# Fitting a minibinder to a bacterial DUF4332 protein

Let's begin with the surface the binder covers. On our target, a bacterial DUF4332 domain-containing protein, it is a patchwork of loops and helices: a stretch near the N-terminus, a central loop running into a helix, and a charged helix near the C-terminus.

Here is the target: MGKPITMIESIGPAMKDKLSAAGVTTVESLLEKGASKAGRKAIADASGLDESKILVWVNMADLFRINGVASQFAELLKAAGVDTVKELRNRNAENLHAALVKTQEEKGLTRVVPAASKVADFVEQAKTLEPIVTY

And here is the starting binder, a helical protein of 92 residues: EELFEDEELSREERREFRRLIRRNRREVRRAFRELRREVRELRRQGLSEEEFERERANVIAFYAGQLGREVGQAFEALYYANERYFDRVLRQ

The binder's third helix lies across target M7 and the segment from N67 to Q72. Its fourth helix reaches target D121 at one end and K3 at the other. We make each mutant from the best design so far, so every replacement is in the binder. All the structures and binding effects come from computation, not experiment.

## R54L and A57I

We start in helix 3. R54 rests against target M7 and E9 and hydrogen-bonds to the E9 backbone, while A57 also touches M7. Together, these replacements make predicted binding far weaker, and no reliable bound arrangement emerges. Leucine's side chain cannot supply that hydrogen bond, and branched isoleucine suits a helix less well than alanine, so either could contribute.

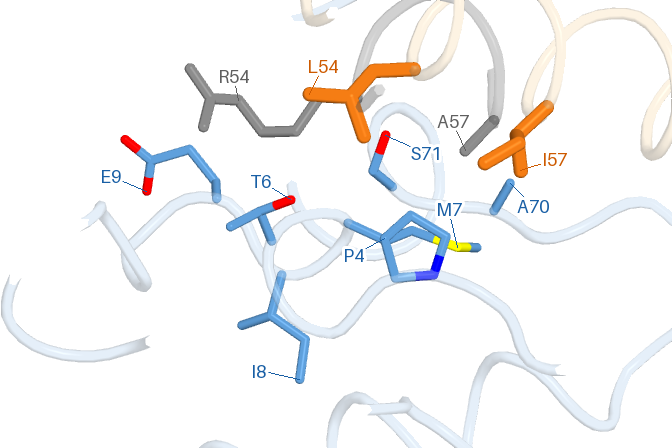
R54L and A57I near target M7, E9 and A70, with old side chains in gray, new ones in orange and target residues in blue. These views use one predicted model apiece and draw its polar contacts as dashes; the text counts only contacts that most of the models share.

## G72L

G72, in helix 4, just grazes target N67. Given G72L, we would expect greatly diminished binding. The binder has no clear placement on the target. Glycine may be what allows a close approach here, leaving too little room for leucine.

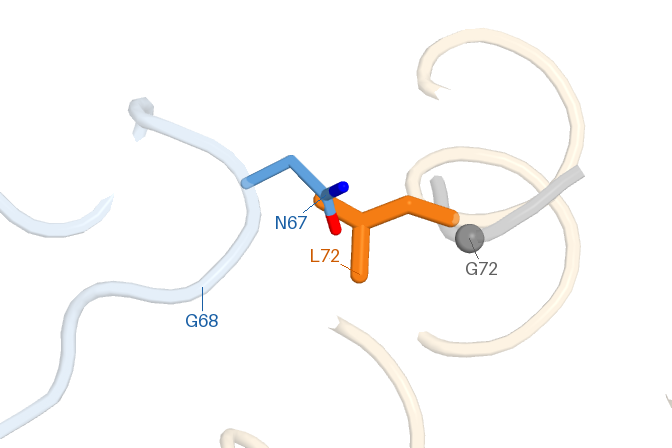
G72L laid onto the earlier design's pose, beside target N67 and G68.

## E8R and A61R

E8, in helix 1, sits near the like charge of target E28, and A61, in helix 3, lies against target G68 and A70. This mutant gives a large loss of predicted affinity, with no dependable pose. Reversing the charge at position 8 should ease repulsion, so I suspect the long arginine crowding the target loop at 61, although the pair cannot establish that.

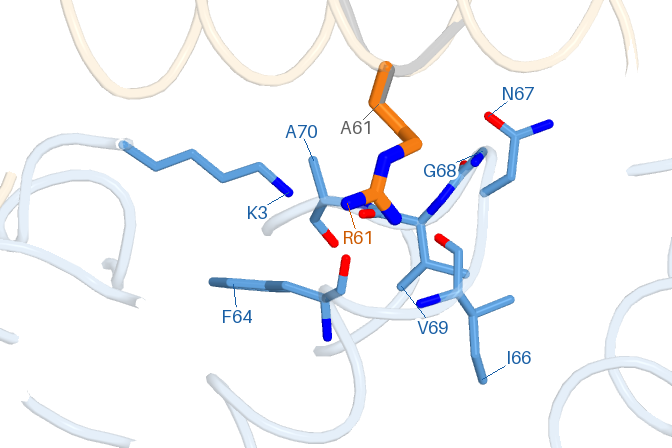
A61R overlaid on the earlier pose, near target F64, G68, V69 and A70.

## G65Q and R69L

G65, in helix 3, makes a backbone hydrogen bond to target K118. R69, in helix 4, forms a salt bridge with target D121 and leans on Q125. Placing both replacements in the starting design shifts modelled binding sharply for the worse, and the new contacts are uncertain. Glutamine may crowd a close backbone contact, and leucine has no charge to offer the aspartate.

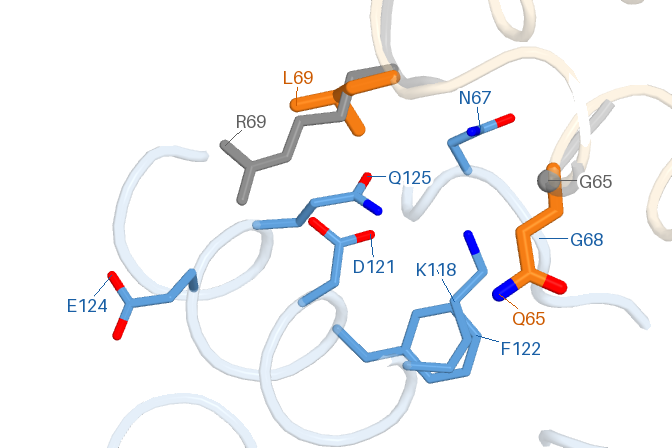
G65Q and R69L on the earlier pose, with target K118, D121 and Q125.

## G65P

Now we change only G65, the backbone partner of target K118. The proline mutant is predicted to associate far less readily than the starting design, and finds no convincing position. Proline lacks an amide hydrogen and tends to bend helices, so it probably distorts this part of the binding face.

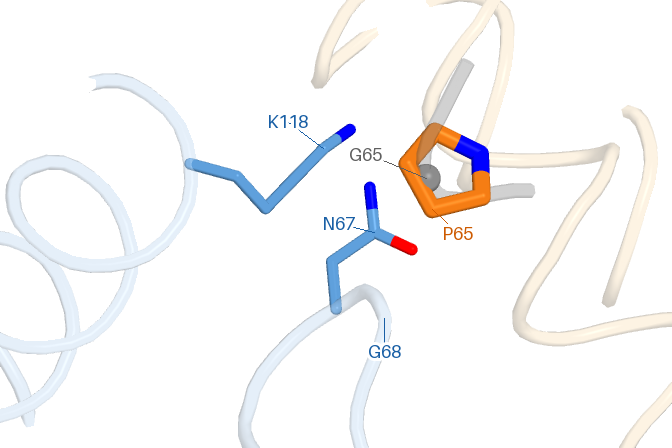
G65P near target N67, G68 and K118.

## G65Q and Q73E

Here glutamine at 65, opposite target K118, comes with a replacement of Q73, which brushes target N67 from helix 4. If the binder takes on both, its engagement is expected to be impaired. The pose is unresolved, though the drop is smaller than with G65Q and R69L. Every mutant that gives up G65 has suffered, suggesting that space is tight there.

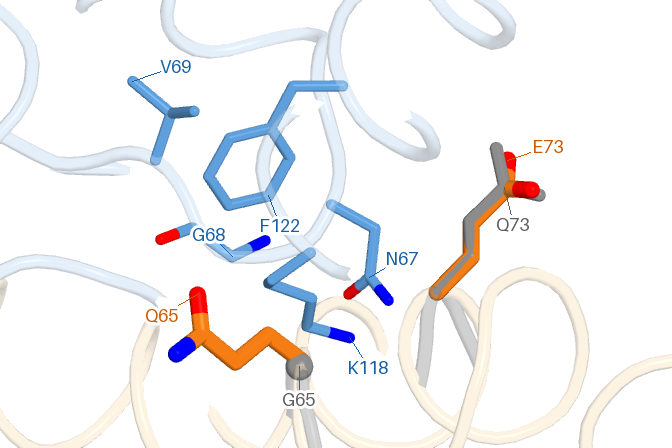
G65Q and Q73E superimposed on the earlier pose, around target N67, K118 and F122.

## E55N and R69F

E55, in helix 3, only skims target Q72, whereas R69 engages target D121 and Q125. The pair makes computed binding much weaker, leaving no trustworthy complex to inspect. Phenylalanine, like leucine, cannot keep the salt bridge. That is a plausible common cause, but neither replacement of R69 comes alone.

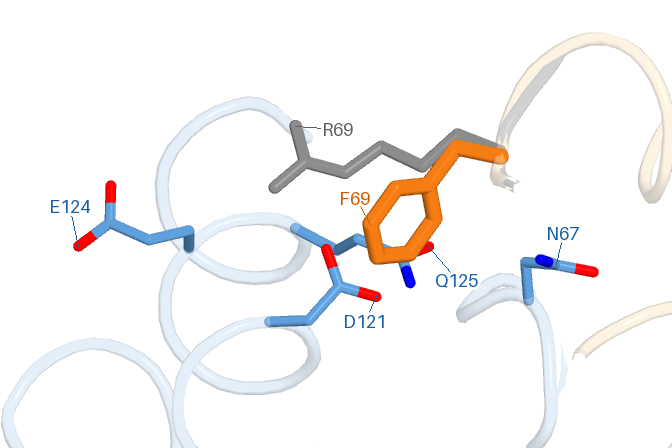
R69F on the earlier pose, facing target D121, E124 and Q125.

## A61L

Back to A61, tucked against target G68 and A70. With leucine as the only change, we would expect severely diminished binding. No settled pose results. Since even an uncharged side chain does this, size is the likely problem: alanine's methyl group seems to fill the available space.

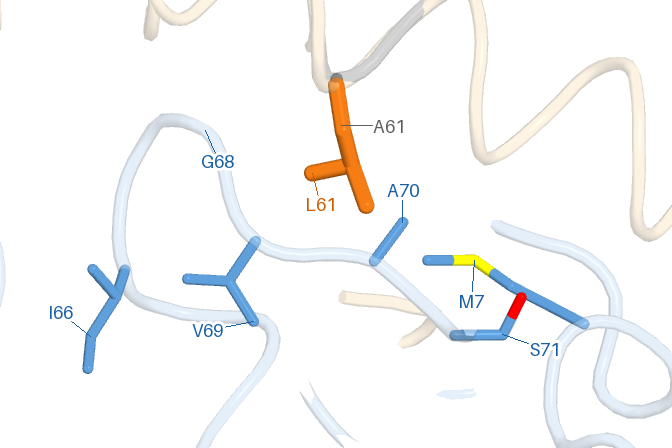
A61L laid onto the earlier pose, by target M7, G68, V69 and A70.

## A64H and Y80Q

A64, in helix 3, has a backbone hydrogen bond to target N67, and Y80, in helix 4, rests on target K3 and P4. Predicted affinity falls steeply for this mutant, and its placement is unclear. Histidine could crowd the central loop, while glutamine gives up a broad aromatic surface. We cannot separate the two effects.

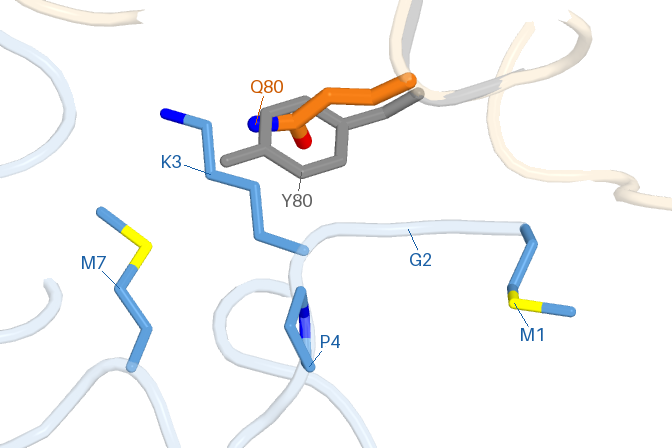
Y80Q overlaid on the earlier pose, near target K3, P4 and M7.

## L9F and E50D

L9 sits in a loop with no lasting target contact, and E50, in helix 3, touches target T6 and P13. These replacements shift predicted binding favorably, and the mutant becomes the best design so far.

F9 still has no steady partner. The shorter D50 keeps T6 but leaves P13, and binder E76 stops packing against target K3. These contacts don't explain the gain, and neither replacement can claim it alone.

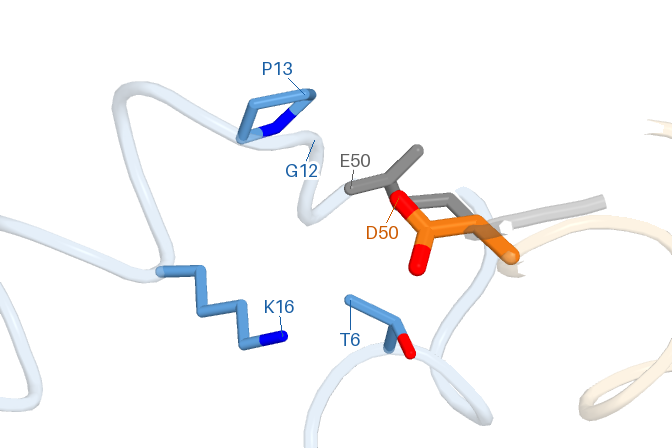
E50D beside target T6, P13 and K16.

## E53D, A57M and A61L

All three sit along helix 3: E53 grazes target P4, A57 meets target M7, and A61 meets target G68 and A70. This mutant is computed to associate much less readily than the best design so far, with no well-defined pose. A61L was damaging by itself and may account for that, so we learn little about the other two.

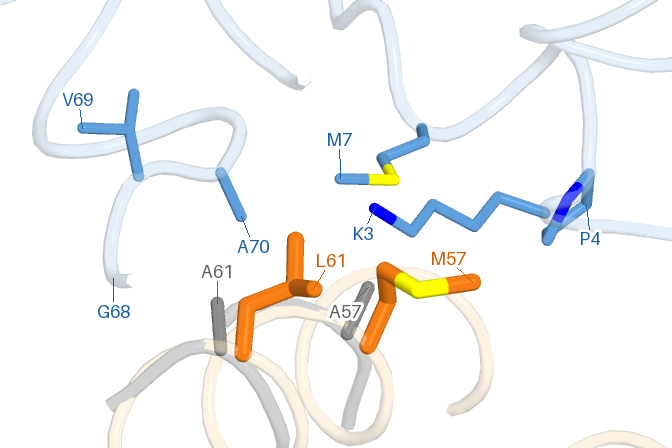
A57M and A61L on the earlier pose, near target M7, G68 and A70.

## A81H

A81, in the loop after helix 4, makes no persistent contact with the target. If it becomes histidine, predicted engagement is roughly preserved. The histidine finds no steady partner either, which probably explains the indifference. We keep the previous design.

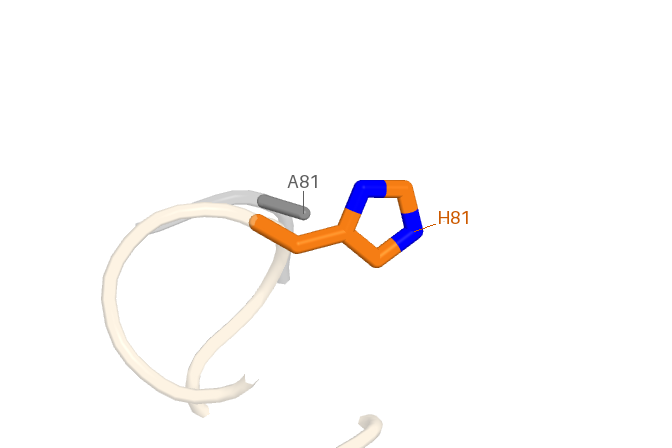
A81H, with no target residue close enough to be drawn.

## Q45E, Q66E and A81H

Q45, in helix 2, has no stable target contact, nor does A81, while Q66, in helix 3, lightly touches target K118. Together the replacements make predicted binding stronger, and we carry all three forward.

E45 now forms a salt bridge with target R111, and E66 with target K118. Binder E55 also packs and pairs with R111, giving up a hydrogen bond to target Q72, while binder E38 loses its bridge to R111. H81 remains unengaged and was neutral alone, so the likely benefit is placing acids opposite the target's positive charges.

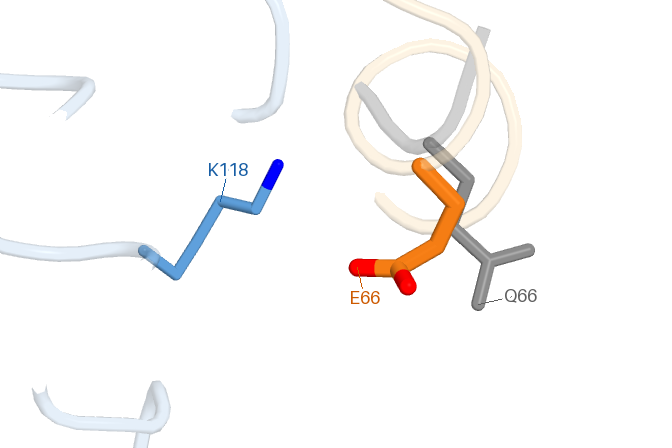
Q66E opposite target K118.

## L42M and A64S

L42, in helix 2, just reaches target R111, and A64 has its backbone bond to target N67. Given this pair, we would expect diminished binding.

M42 has no steady contact. S64 hydrogen-bonds to N67, but binder G68 loses its backbone bond to that residue, and binder E55 no longer packs against R111. Perhaps the serine hydroxyl disturbs an arrangement that already suits the loop, though methionine may share the blame.

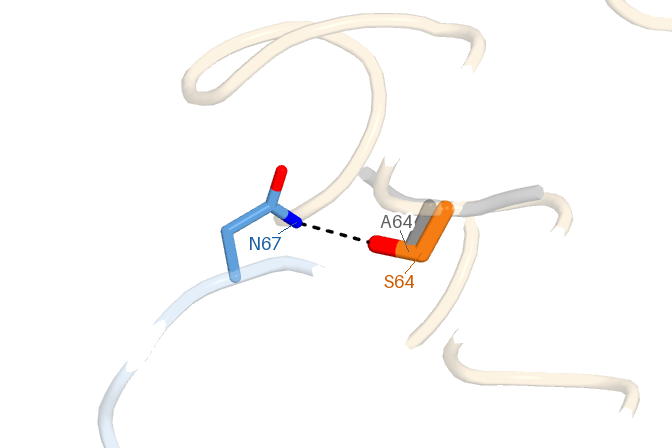
A64S next to target N67.

## A57Y

A57 offers only a methyl group to target M7. Tyrosine here brings a gain in predicted affinity, and we keep it.

Y57 spans target K3, M7 and A70. Elsewhere, binder E55 trades packing on target R111 for a hydrogen bond to Q72, binder H81 reaches target M1, and binder A61 eases away from target G68 and A70. This replacement comes alone, so it earns the credit, probably because its ring covers nonpolar surface beyond alanine's reach.

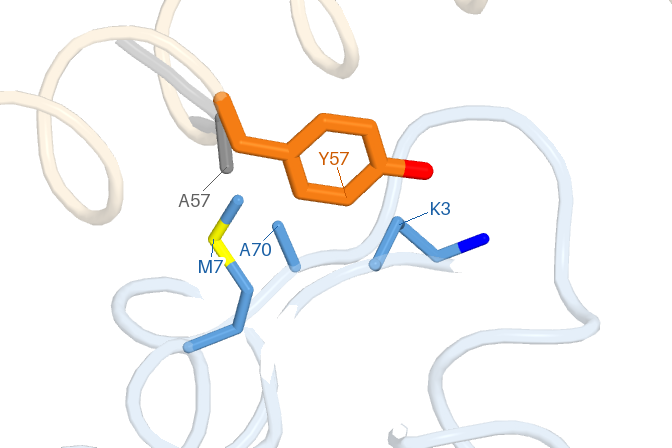
A57Y among target K3, M7 and A70.

## E55R

E55 is now hydrogen-bonded to target Q72. Placing arginine here shifts modelled binding unfavorably. R55 hardly meets Q72, and the salt bridge between binder E45 and target R111 disappears. A positive charge near R111 may repel it, disrupting a neighbor's interaction as well.

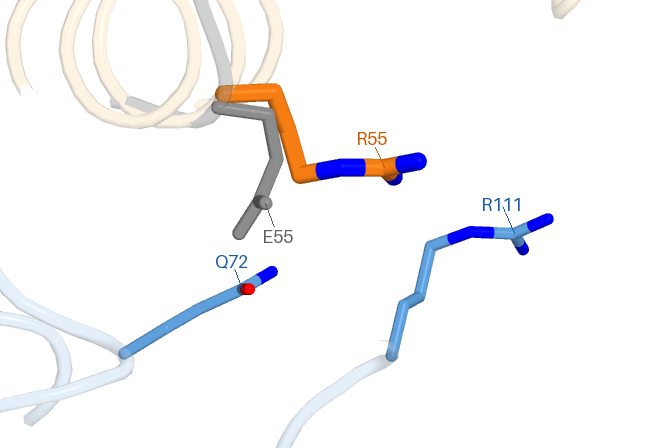
E55R with target Q72 and R111.

## E45D and Y57R

E45 pairs with target R111, and Y57 covers target K3, M7 and A70. The double mutant is predicted to associate far less readily, and cannot be placed with confidence. Aspartate may be too short for the bridge, while arginine replaces the ring with a positive charge near target K3. Either could be costly.

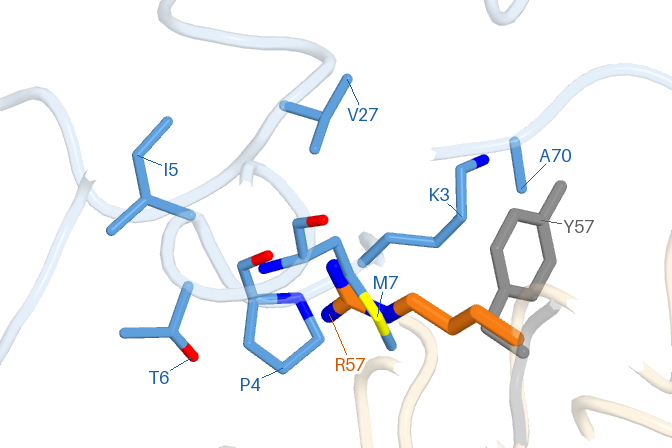
Y57R laid onto the earlier pose, near target K3, M7 and A70.

## F32A and Y80F

F32, in helix 2, has no regular target contact, and Y80 currently lies against target K3 and M7. With both replacements, engagement is expected to be enhanced, so we carry them forward.

F80 rests on target K3 and P4, binder Y57 extends its packing to target F64, and binder E76 gains a salt bridge with K3. The ring at 80 seems sufficient without its hydroxyl, although F32A could be helping indirectly through the binder's fold.

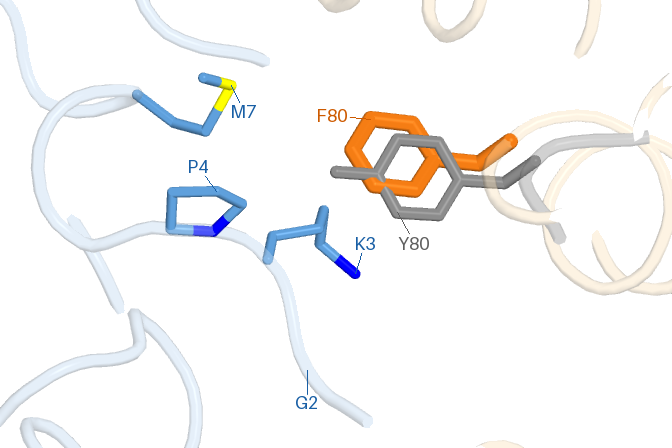
Y80F beside target K3, P4 and M7.

## E45H and A61K

E45 holds its salt bridge to target R111, while A61 now only brushes target G68, V69 and A70. These replacements make computed binding far weaker, with no reliable pose, and we keep neither. Mostly neutral histidine is a poor partner for arginine, and lysine probably crowds the loop, consistent with the other large residues at 61.

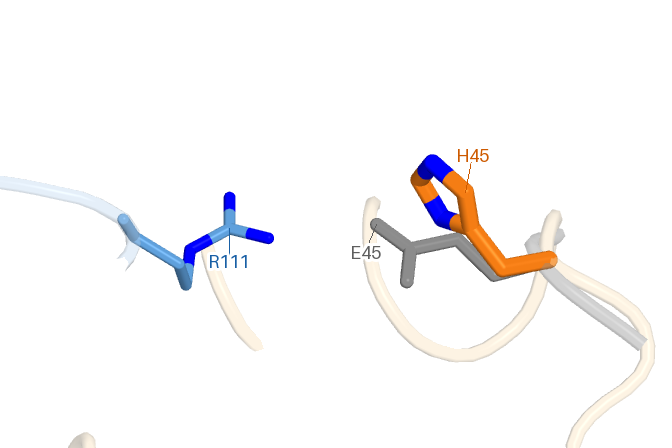
E45H overlaid on the earlier pose, opposite target R111.

## What this target wants from a binder

The best design overall combines L9F, F32A, Q45E, E50D, A57Y, Q66E, Y80F and A81H, and is predicted to bind far better than the start.

Here is its sequence: EELFEDEEFSREERREFRRLIRRNRREVRRAARELRREVRELRREGLSEDEFERERYNVIAFYAGELGREVGQAFEALYFHNERYFDRVLRQ

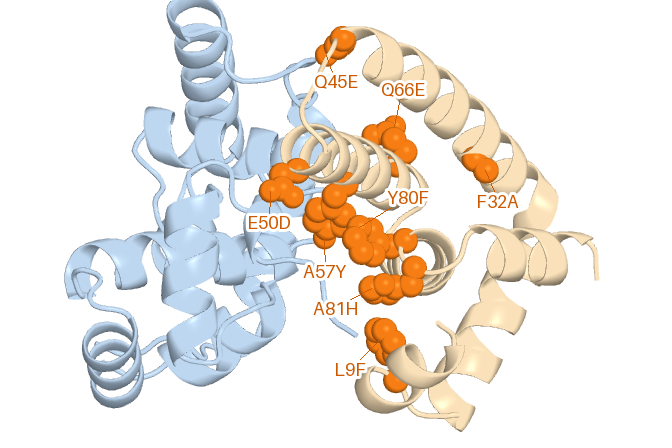
The whole final complex, with the target in pale blue, the binder in pale orange and side chains that differ from the start as orange spheres.

In this confidently modelled complex, helix 3 carries most of the interface. Binder R54 hydrogen-bonds to the backbone of target T6, binder N58 bonds to target S71 and Q72, and binder F62 lies against target F73 and V112. We never vary the last two, so their importance rests on the structure alone.

Toward the target's N-terminal stretch, the predictions favor aromatic rings: tyrosine at binder position 57, our clearest single gain, and phenylalanine at 80. Along the central loop and beside target K118, they favor small residues, with alanine at binder positions 61 and 64 and glycine at 65 and 72.

Around those contacts, they favor complementary polar groups: binder E45 for target R111, E55 for target Q72, R69 for target D121 and E76 for target K3. Binder E66 pairs with target K118 when introduced, though that bridge is not among the final contacts. Much of this evidence comes from combined replacements, so hold it more loosely.

Finally, the predictions argue against bulk at binder positions 61 and 72, proline at 65, and a positive charge at 55. Positions 57 and 61 are just one helical turn apart, yet one welcomes a tyrosine and the other does best with alanine, so judge each position by the patch of target it faces.